Student: The target is a bacterial VRR-NUC domain-containing protein.

Its sequence is: MKREKAIVRAILAYLNGLPGCAARKRWGGGYGVAGDPDITGCIGGRHFEFEVKRPGQRPTPLQARRIEEWRKAGAVVGVVESLEQARALLAEQGLIEKLPSRSDTSAIAGVYSKRGSVRQASARRTLRRIPPKAI

The starting minibinder is: NNLTEEEKSDERFEMIAETMGRKMKPILLKGTDAEKMRKMKKVYEDIAAENADDMDEDQKELLEEMYEGQRDYFIGEILAAQ

Computed backbone of the complex, before any changes:
């Protein structure tokens, strides 16, 4: 089971790798508002606030109240268990492009990586094995 | 205060993940689509190999998910541009 701190780190690094995106972990050294989300940031001028949980865990009632406060203020909000869930929240708001499926994108990536020499024309000739799925 | 082994591991992973994100971001700024795909994969592979002994299986999986997330973001941009 992945530790929550590691999930937070991975999501932060992913978000900060996106063009036009800045994200920060909320610093908790005795300063701040109890129950505020773990991740705060902005992408394309739009504020977001994400609470991170391990799969199967739920926000506390206080965390849920903070999420709703941020939502009412206009932020993109959500409880996320993974990078994919964070991506999906941004995509649903039109802040990044929606994707057809992860298996489809893996196949597309494989074609681009195989030759790597020229335009997308080579992509239609080859469908490669999809990388192994994480469990 | 003394850090536990888990806390030391978390700090090392944070640095690894931050480094990958920092190297990934400029790749999307220029080059052909194929060049961008190759560079993202190479950055991931190099970082994963250089730090393999410093990561547990969950951390390795998270690092792969970060690469796949960045890759998938770019594929979404490609498909939207078609």
């Amino acid at each position: 089971m992945k530790r929550e701190k590691a999930i937070v780190r991975a999501i932060l690094a992913y978000l900060n790798g996106l063009p036009g995106c800045a994200a920060r972990k909320r610093w908790g050294g005795g300063y701040g508002v109890a129950g505020d989300p773990d991740i705060t940031g902005c992408i394309g001028g739009r504020h977001f606030e994400f609470e991170v949980k391990r799969p199967g865990q739920r926000p506390t009632p206080l965390q849920a109240r903070r999420i709703e406060e941020w939502r009412k203020a206009g932020a993109v909000v959500g409880v996320v268990e993974s990078l994919e869930q964070a991506r999906a929240l941004l995509a649903e708001q039109g802040l990044i492009e929606k994707l057809p499926s992860r298996s489809d994108t893996s196949a597309i990536a494989g074609v681009y990586s195989k030759r790597g020499s020229v335009r997308q024309a080579s992509a239609r000739r080859t469908l490669r094995r999809i990388p192994p799925k994480a469990i | 205060n003394n850090l536990t082994e888990e806390e030391k591991s978390d700090e090392r992973f944070e640095m690894i993940a931050e480094t990958m994100g920092r190297k990934m971001k400029p790749i999307l700024l220029k080059g052909t689509d194929a060049e961008k795909m190759r560079k993202m994969k190479k950055v991931y592979e190099d970082i994963a190999a250089e730090n393999a002994d410093d990561m547990d299986e969950d951390q390795k999986e998270l690092l792969e998910e970060m690469y796949e997330g960045q890759r998938d973001y770019f594929i979404g941009e490609i498909l939207a541009a078609q």

All structures and effects on binding here are computed, drawn from a prediction model's assessment of the interface rather than from measurement.

What happens with Asp10→Glu, in the binder's first helix?

Tutor: That candidate ranks far worse than the starting design, which remains the parent. Asp10 forms a salt bridge with target Arg3, and with glutamate there the binder can no longer be placed reliably on the target. The charge is the same and the side chain is only one methylene longer, so reach or geometry may matter, but there is no trustworthy structure to confirm it.

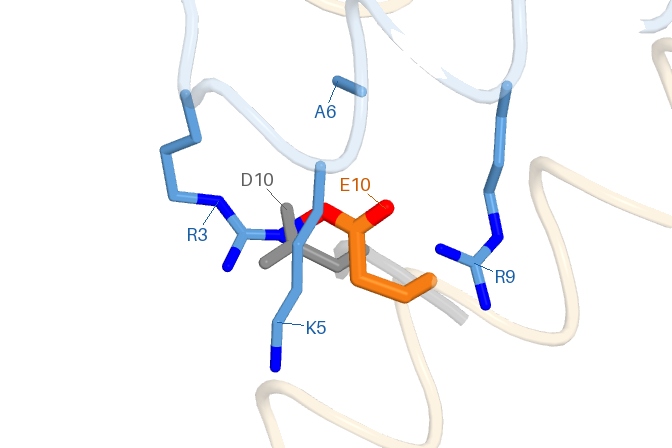
Asp10→Glu, with the old side chain in gray, the new one in orange, and target Arg3, Lys5, Ala6 and Arg9 in blue. Only one of the repeated predictions is pictured each time, with dashes for its possible hydrogen bonds; the text follows the consensus of the predictions, so the two can differ.

Student: How does Gly76→Ala, in the third helix, fare?

Tutor: Predicted affinity is much lower, so glycine stays. Gly76 only grazes target Glu97 and Leu99, and the alanine version yields no dependable complex. Having no side chain, glycine lets a helix lie very close to its partner. Even a methyl group may crowd this spot, although such light contacts do not establish that.

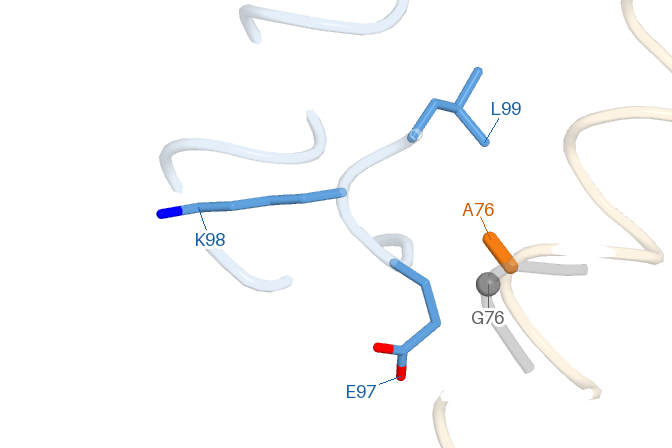
Gly76→Ala, shown with target Glu97, Lys98 and Leu99.

Student: What about Glu65→Tyr, on the same helix?

Tutor: It ranks far below the parent and is dropped. Glu65 pairs with the positive charge of target Lys2. Tyrosine replaces the acid with a bulky neutral ring, and the binder's placement becomes uncertain. Either the missing charge or the added bulk could be responsible.

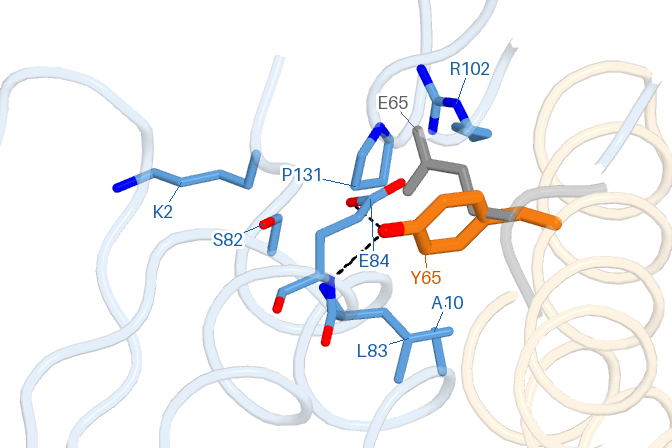
Glu65→Tyr amid target residues including Lys2, Leu83, Glu84 and Arg102.

Student: And Glu65→Lys?

Tutor: This ranks worse than the parent too, though less severely. The lysine finds a salt bridge with target Glu84 in place of the one with Lys2, while binder Asp58 and Glu61 stop resting against Lys2. A positive charge here plausibly pushes that target lysine away from the binder's acidic patch, and the new pairing seems not to compensate. Glu65 is retained.

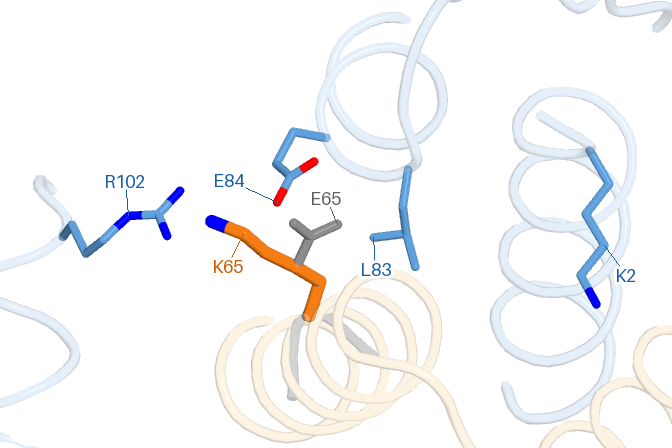
Glu65→Lys with target Lys2, Leu83, Glu84 and Arg102.

Student: What does Ala17→Leu do in the first helix?

Tutor: Predicted affinity is much higher, and this candidate becomes the parent. Alanine hardly reaches target Arg9 and Ala13, whereas leucine settles against Arg9, Ala10 and Ala13. Small alanines and the hydrocarbon stem of an arginine offer a shallow nonpolar surface, and covering it probably explains the gain.

The surroundings adjust as well. Binder Met66 and Gln70 now lie against target Tyr14, while Met66 leaves target Ala10 and Leu83. The salt bridge from binder Glu65 to target Lys2 also disappears, so that pairing is not indispensable.

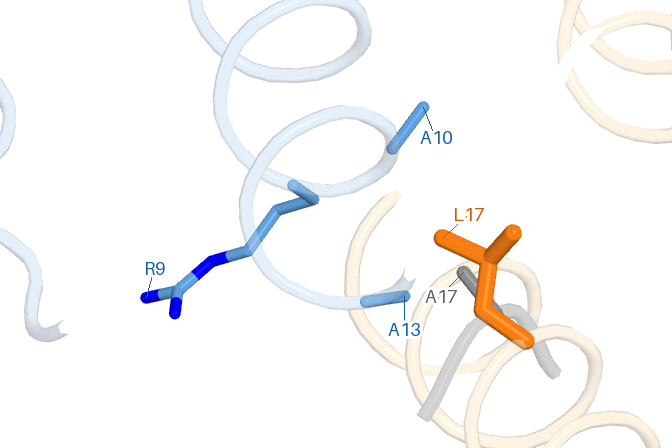
Ala17→Leu beside target Arg9, Ala10 and Ala13.

Student: With Leu17 in place, how does Lys25→Asn compare?

Tutor: It ranks worse and is not carried forward. In this parent, Lys25, farther along the first helix, only brushes target Asn16 and Gly17. The shorter, neutral asparagine keeps just a faint contact with Gly17. So small a difference in contacts does not really explain the decline.

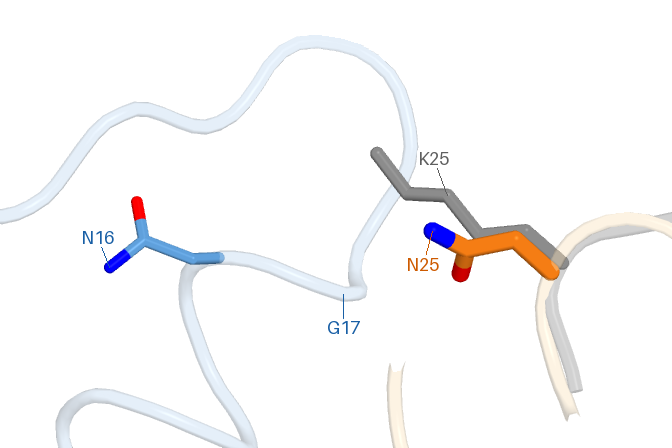
Lys25→Asn near target Asn16 and Gly17.

Student: And Lys25→Met at that position?

Tutor: Here predicted affinity is far lower than the parent's, so lysine stays. Methionine holds no consistent contact with the target, although binder Glu6 gains packing and a salt bridge with target Arg3. Neither a short polar side chain nor a long nonpolar one stands in for lysine. That suggests its charged tip matters more than its light contacts imply.

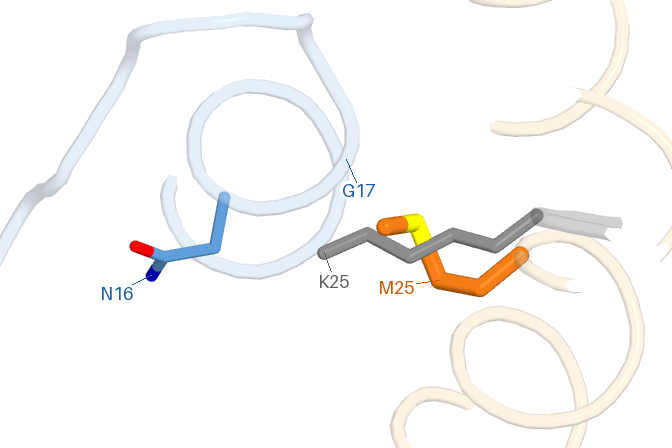
Lys25→Met, drawn with target Asn16 and Gly17.

Student: What comes of Asp72→Phe, in the third helix?

Tutor: The candidate ranks far worse and is set aside. Asp72 sits against target Leu99 and Thr105, hydrogen bonds to Thr105 and forms a salt bridge with Arg102. Phenylalanine keeps only the Leu99 contact, and the binder shifts on the target. Binder Met37 loses target Tyr112, and binder Glu68 loses its salt bridge with Arg102. Binder Arg71 is no longer close to the like charge of Arg102, but that apparently offers little relief. The small acid seems to hold this region in register through polar bonds that the ring cannot supply.

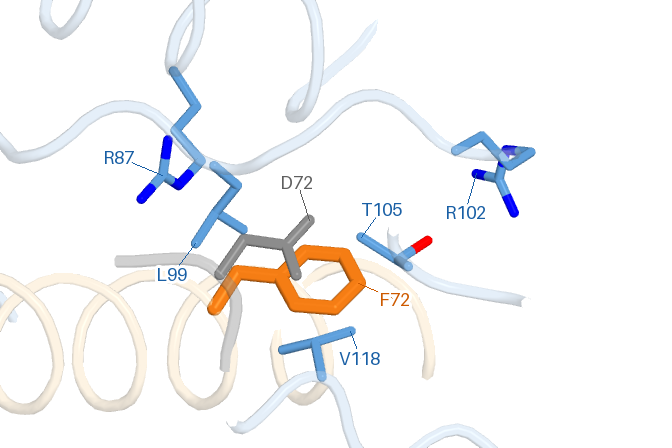
Asp72→Phe among target Arg87, Leu99, Arg102, Thr105 and Val118.

Student: How does the first helix take Gly21→Val?

Tutor: This substitution ranks better, so Val21 joins Leu17 in the parent. Glycine makes no lasting contact, while valine rests on target Ala13. Position 21 is about one helical turn from Leu17, on the same face, so valine probably extends that nonpolar patch. Binder Glu6 also gains packing and a salt bridge with target Arg3. The same pairing appears with Lys25→Met, however, so on its own it is no guarantee of a gain.

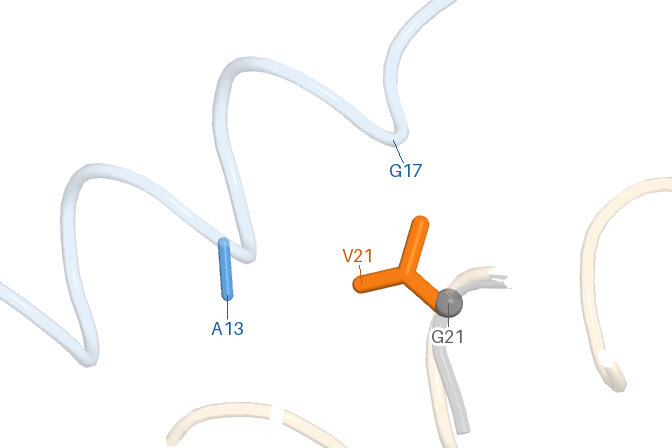
Gly21→Val alongside target Ala13 and Gly17.

Student: What is the effect of Glu45→Ser, in the second helix?

Tutor: Predicted affinity is essentially unchanged, and the parent keeps Glu45. Neither side chain engages the target in a sustained way, which may be why trading an acid for a small alcohol matters little. The binder's modelled position does move, without an evident benefit or cost.

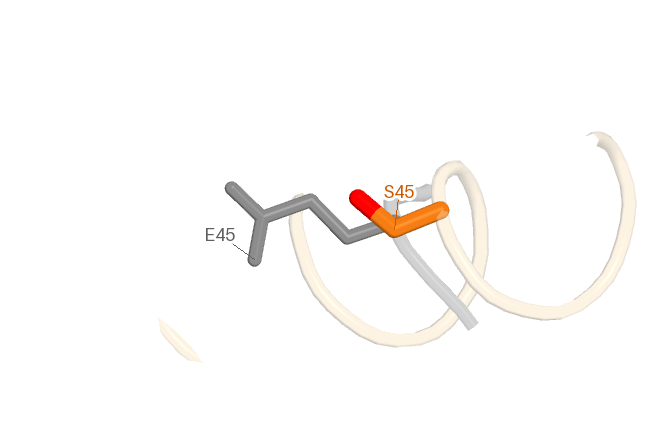
Glu45→Ser, with no target residue near enough to be drawn.

Student: And Gly69→Ser, in the third helix?

Tutor: That gives lower predicted affinity, so it is not adopted. The backbone of Gly69 hydrogen bonds to target Arg87, while serine lacks that bond and leans on target Tyr14. Other contacts appear: binder Asp56 forms a salt bridge with target Arg3, binder Arg71 hydrogen bonds to target Ser106, and binder Asp72 presses against target Arg102. Added contacts need not mean a better fit. Perhaps the polar hydroxyl is poorly accommodated beside the aromatic ring.

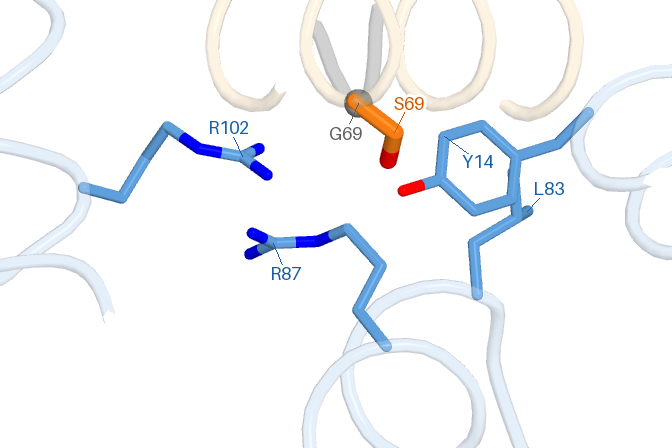
Gly69→Ser with target Tyr14, Leu83, Arg87 and Arg102.

Student: Where does Ala49→Lys, in the second helix, rank?

Tutor: About level with the parent, which stays as it is. Neither alanine nor lysine has a persistent partner on the target, so the added charge seems to have little to act on. Binder Asp58 loses its hydrogen bond to the backbone of target Lys2, with no apparent penalty.

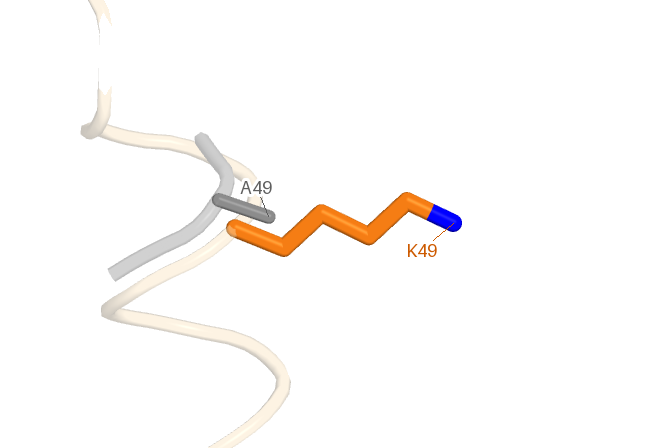
Ala49→Lys, with no target residue within drawing distance.

Student: What about Asp58→Asn, in the third helix?

Tutor: It ranks worse, and aspartate is kept. Asp58 lies against target Lys2 and hydrogen bonds to its backbone. Asparagine still touches Lys2 but bonds to the backbone of target Met1 instead, and binder Leu79 picks up target Pro100. The two side chains are nearly the same shape, so the likeliest cause is the loss of negative charge near the target's Lys2 and Arg3.

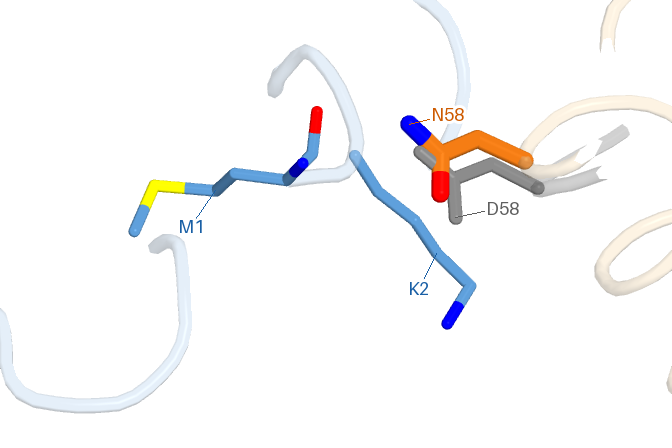
Asp58→Asn next to target Met1 and Lys2.

Student: How does Asp58→Glu compare with the parent?

Tutor: The two rank about the same, so Asp58 remains. Glutamate gives up the Lys2 contacts, rests on target Met1 and forms a salt bridge with target Arg3, while binder Asp10 loses its own bridge to Arg3. Taken with the asparagine result, this suggests that charge at position 58 counts for more than any particular hydrogen bond. Target Arg3 also simply changes partners, which may be why the new bridge brings no gain.

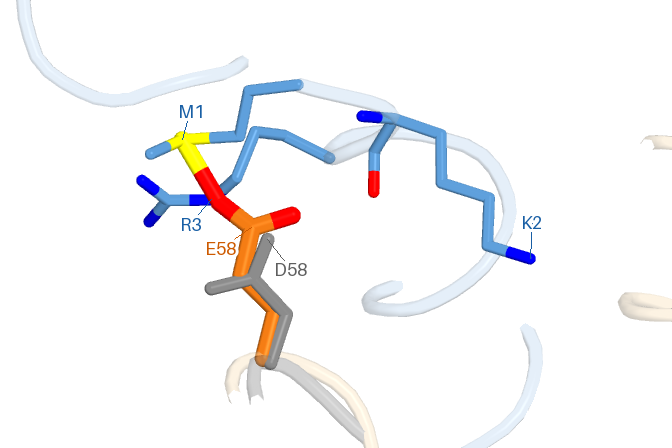
Asp58→Glu, shown with target Met1, Lys2 and Arg3.

Student: Returning to position 69, what does Gly69→Ala do?

Tutor: Predicted affinity hardly moves, and the parent keeps glycine. Alanine nestles against target Tyr14 and Leu83, but the backbone bond to target Arg87 goes. So do the hydrogen bonds from binder Asp58 and Gln70 to the backbones of target Lys2 and Tyr14, respectively. The nonpolar packing may offset those losses. Both alanine and serine lose the Arg87 bond, so that loss alone cannot explain why serine ranks worse.

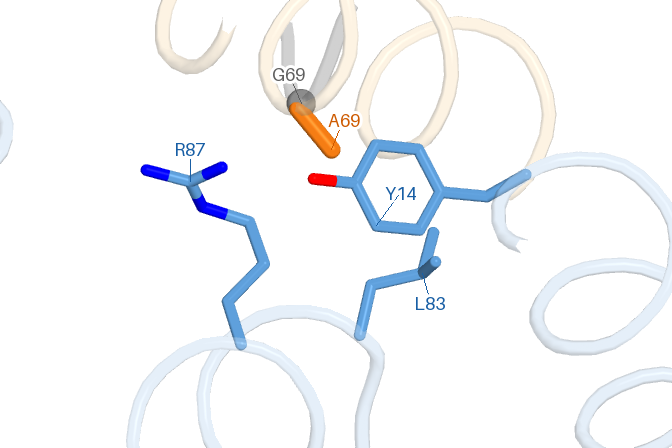
Gly69→Ala beside target Tyr14, Leu83 and Arg87.

Student: And Glu68→Gln, one residue away?

Tutor: There is no appreciable change in rank, and the substitution is not taken up. Glu68 forms a salt bridge with target Arg102, and glutamine hydrogen bonds to the same arginine and lies against it. A neutral polar partner appears sufficient here, possibly because binder Asp72 still supplies a negative charge nearby.

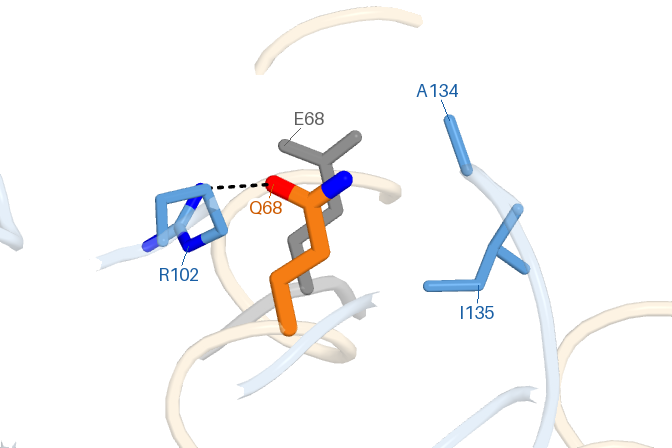
Glu68→Gln with target Arg102, Ala134 and Ile135.

Student: How does Glu14→Asp fare in the first helix?

Tutor: Its predicted affinity roughly matches the parent's, so Glu14 stays. Both acids sit against target Arg9 and form a salt bridge with it. The long, flexible arginine can presumably meet either one. Compare position 10 of the starting design, where exchanging one acid for the other is very costly: whether a substitution is conservative depends on its setting.

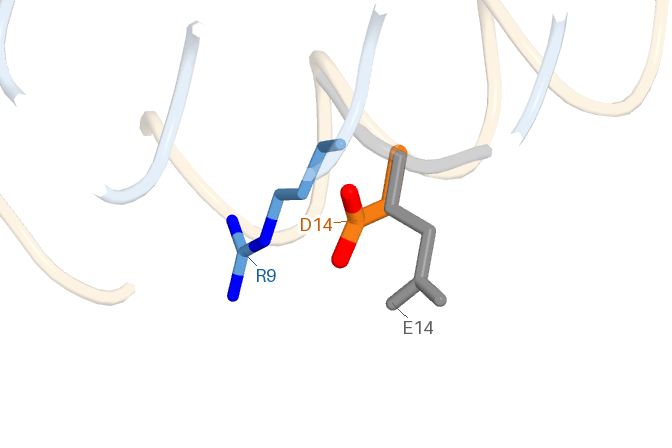
Glu14→Asp alongside target Arg9.

Student: Which design is the best overall?

Tutor: The one carrying Ala17→Leu and Gly21→Val. It ranks far better than the starting design, and its interface is predicted with confidence.

Its sequence is: NNLTEEEKSDERFEMILETMVRKMKPILLKGTDAEKMRKMKKVYEDIAAENADDMDEDQKELLEEMYEGQRDYFIGEILAAQ

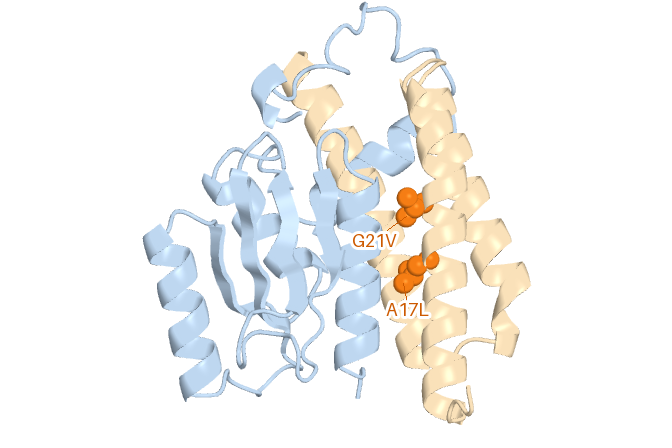
The whole final complex, with the target in pale blue, the binder in pale orange, and the side chains from Ala17→Leu and Gly21→Val as orange spheres.

Student: So what does this target want from a binder?

Tutor: The predictions favor nonpolar side chains on the binder's first helix that cover the target helix around Ala10 and Ala13, with leucine at 17 giving the larger gain and valine at 21 adding to it. In the modelled complex, binder Leu62, Met66 and Tyr73 extend the nonpolar surface, and binder Met37, Ile75 and Ile78 cover the region of target Ile108, Ala109 and Tyr112, though no substitution tests those positions.

Around this core, the predictions favor acidic or polar partners for the target's basic residues. That means aspartate at 10 for Arg3, either acid at 14 for Arg9, either acid at 58 near Lys2 and Arg3, glutamate or glutamine at 68 for Arg102, and aspartate at 72 for Arg102 and Thr105. They also favor keeping binder Lys25, Glu65 and Gly76, with glycine or alanine at 69. The substitutions at 45 and 49, which have no lasting target contact, make little difference.

The choices they disfavor are aromatic rings in place of the acids at 65 and 72, lysine at 65, asparagine at 58, asparagine or methionine at 25, and even the small additions of glutamate at 10, serine at 69 and alanine at 76.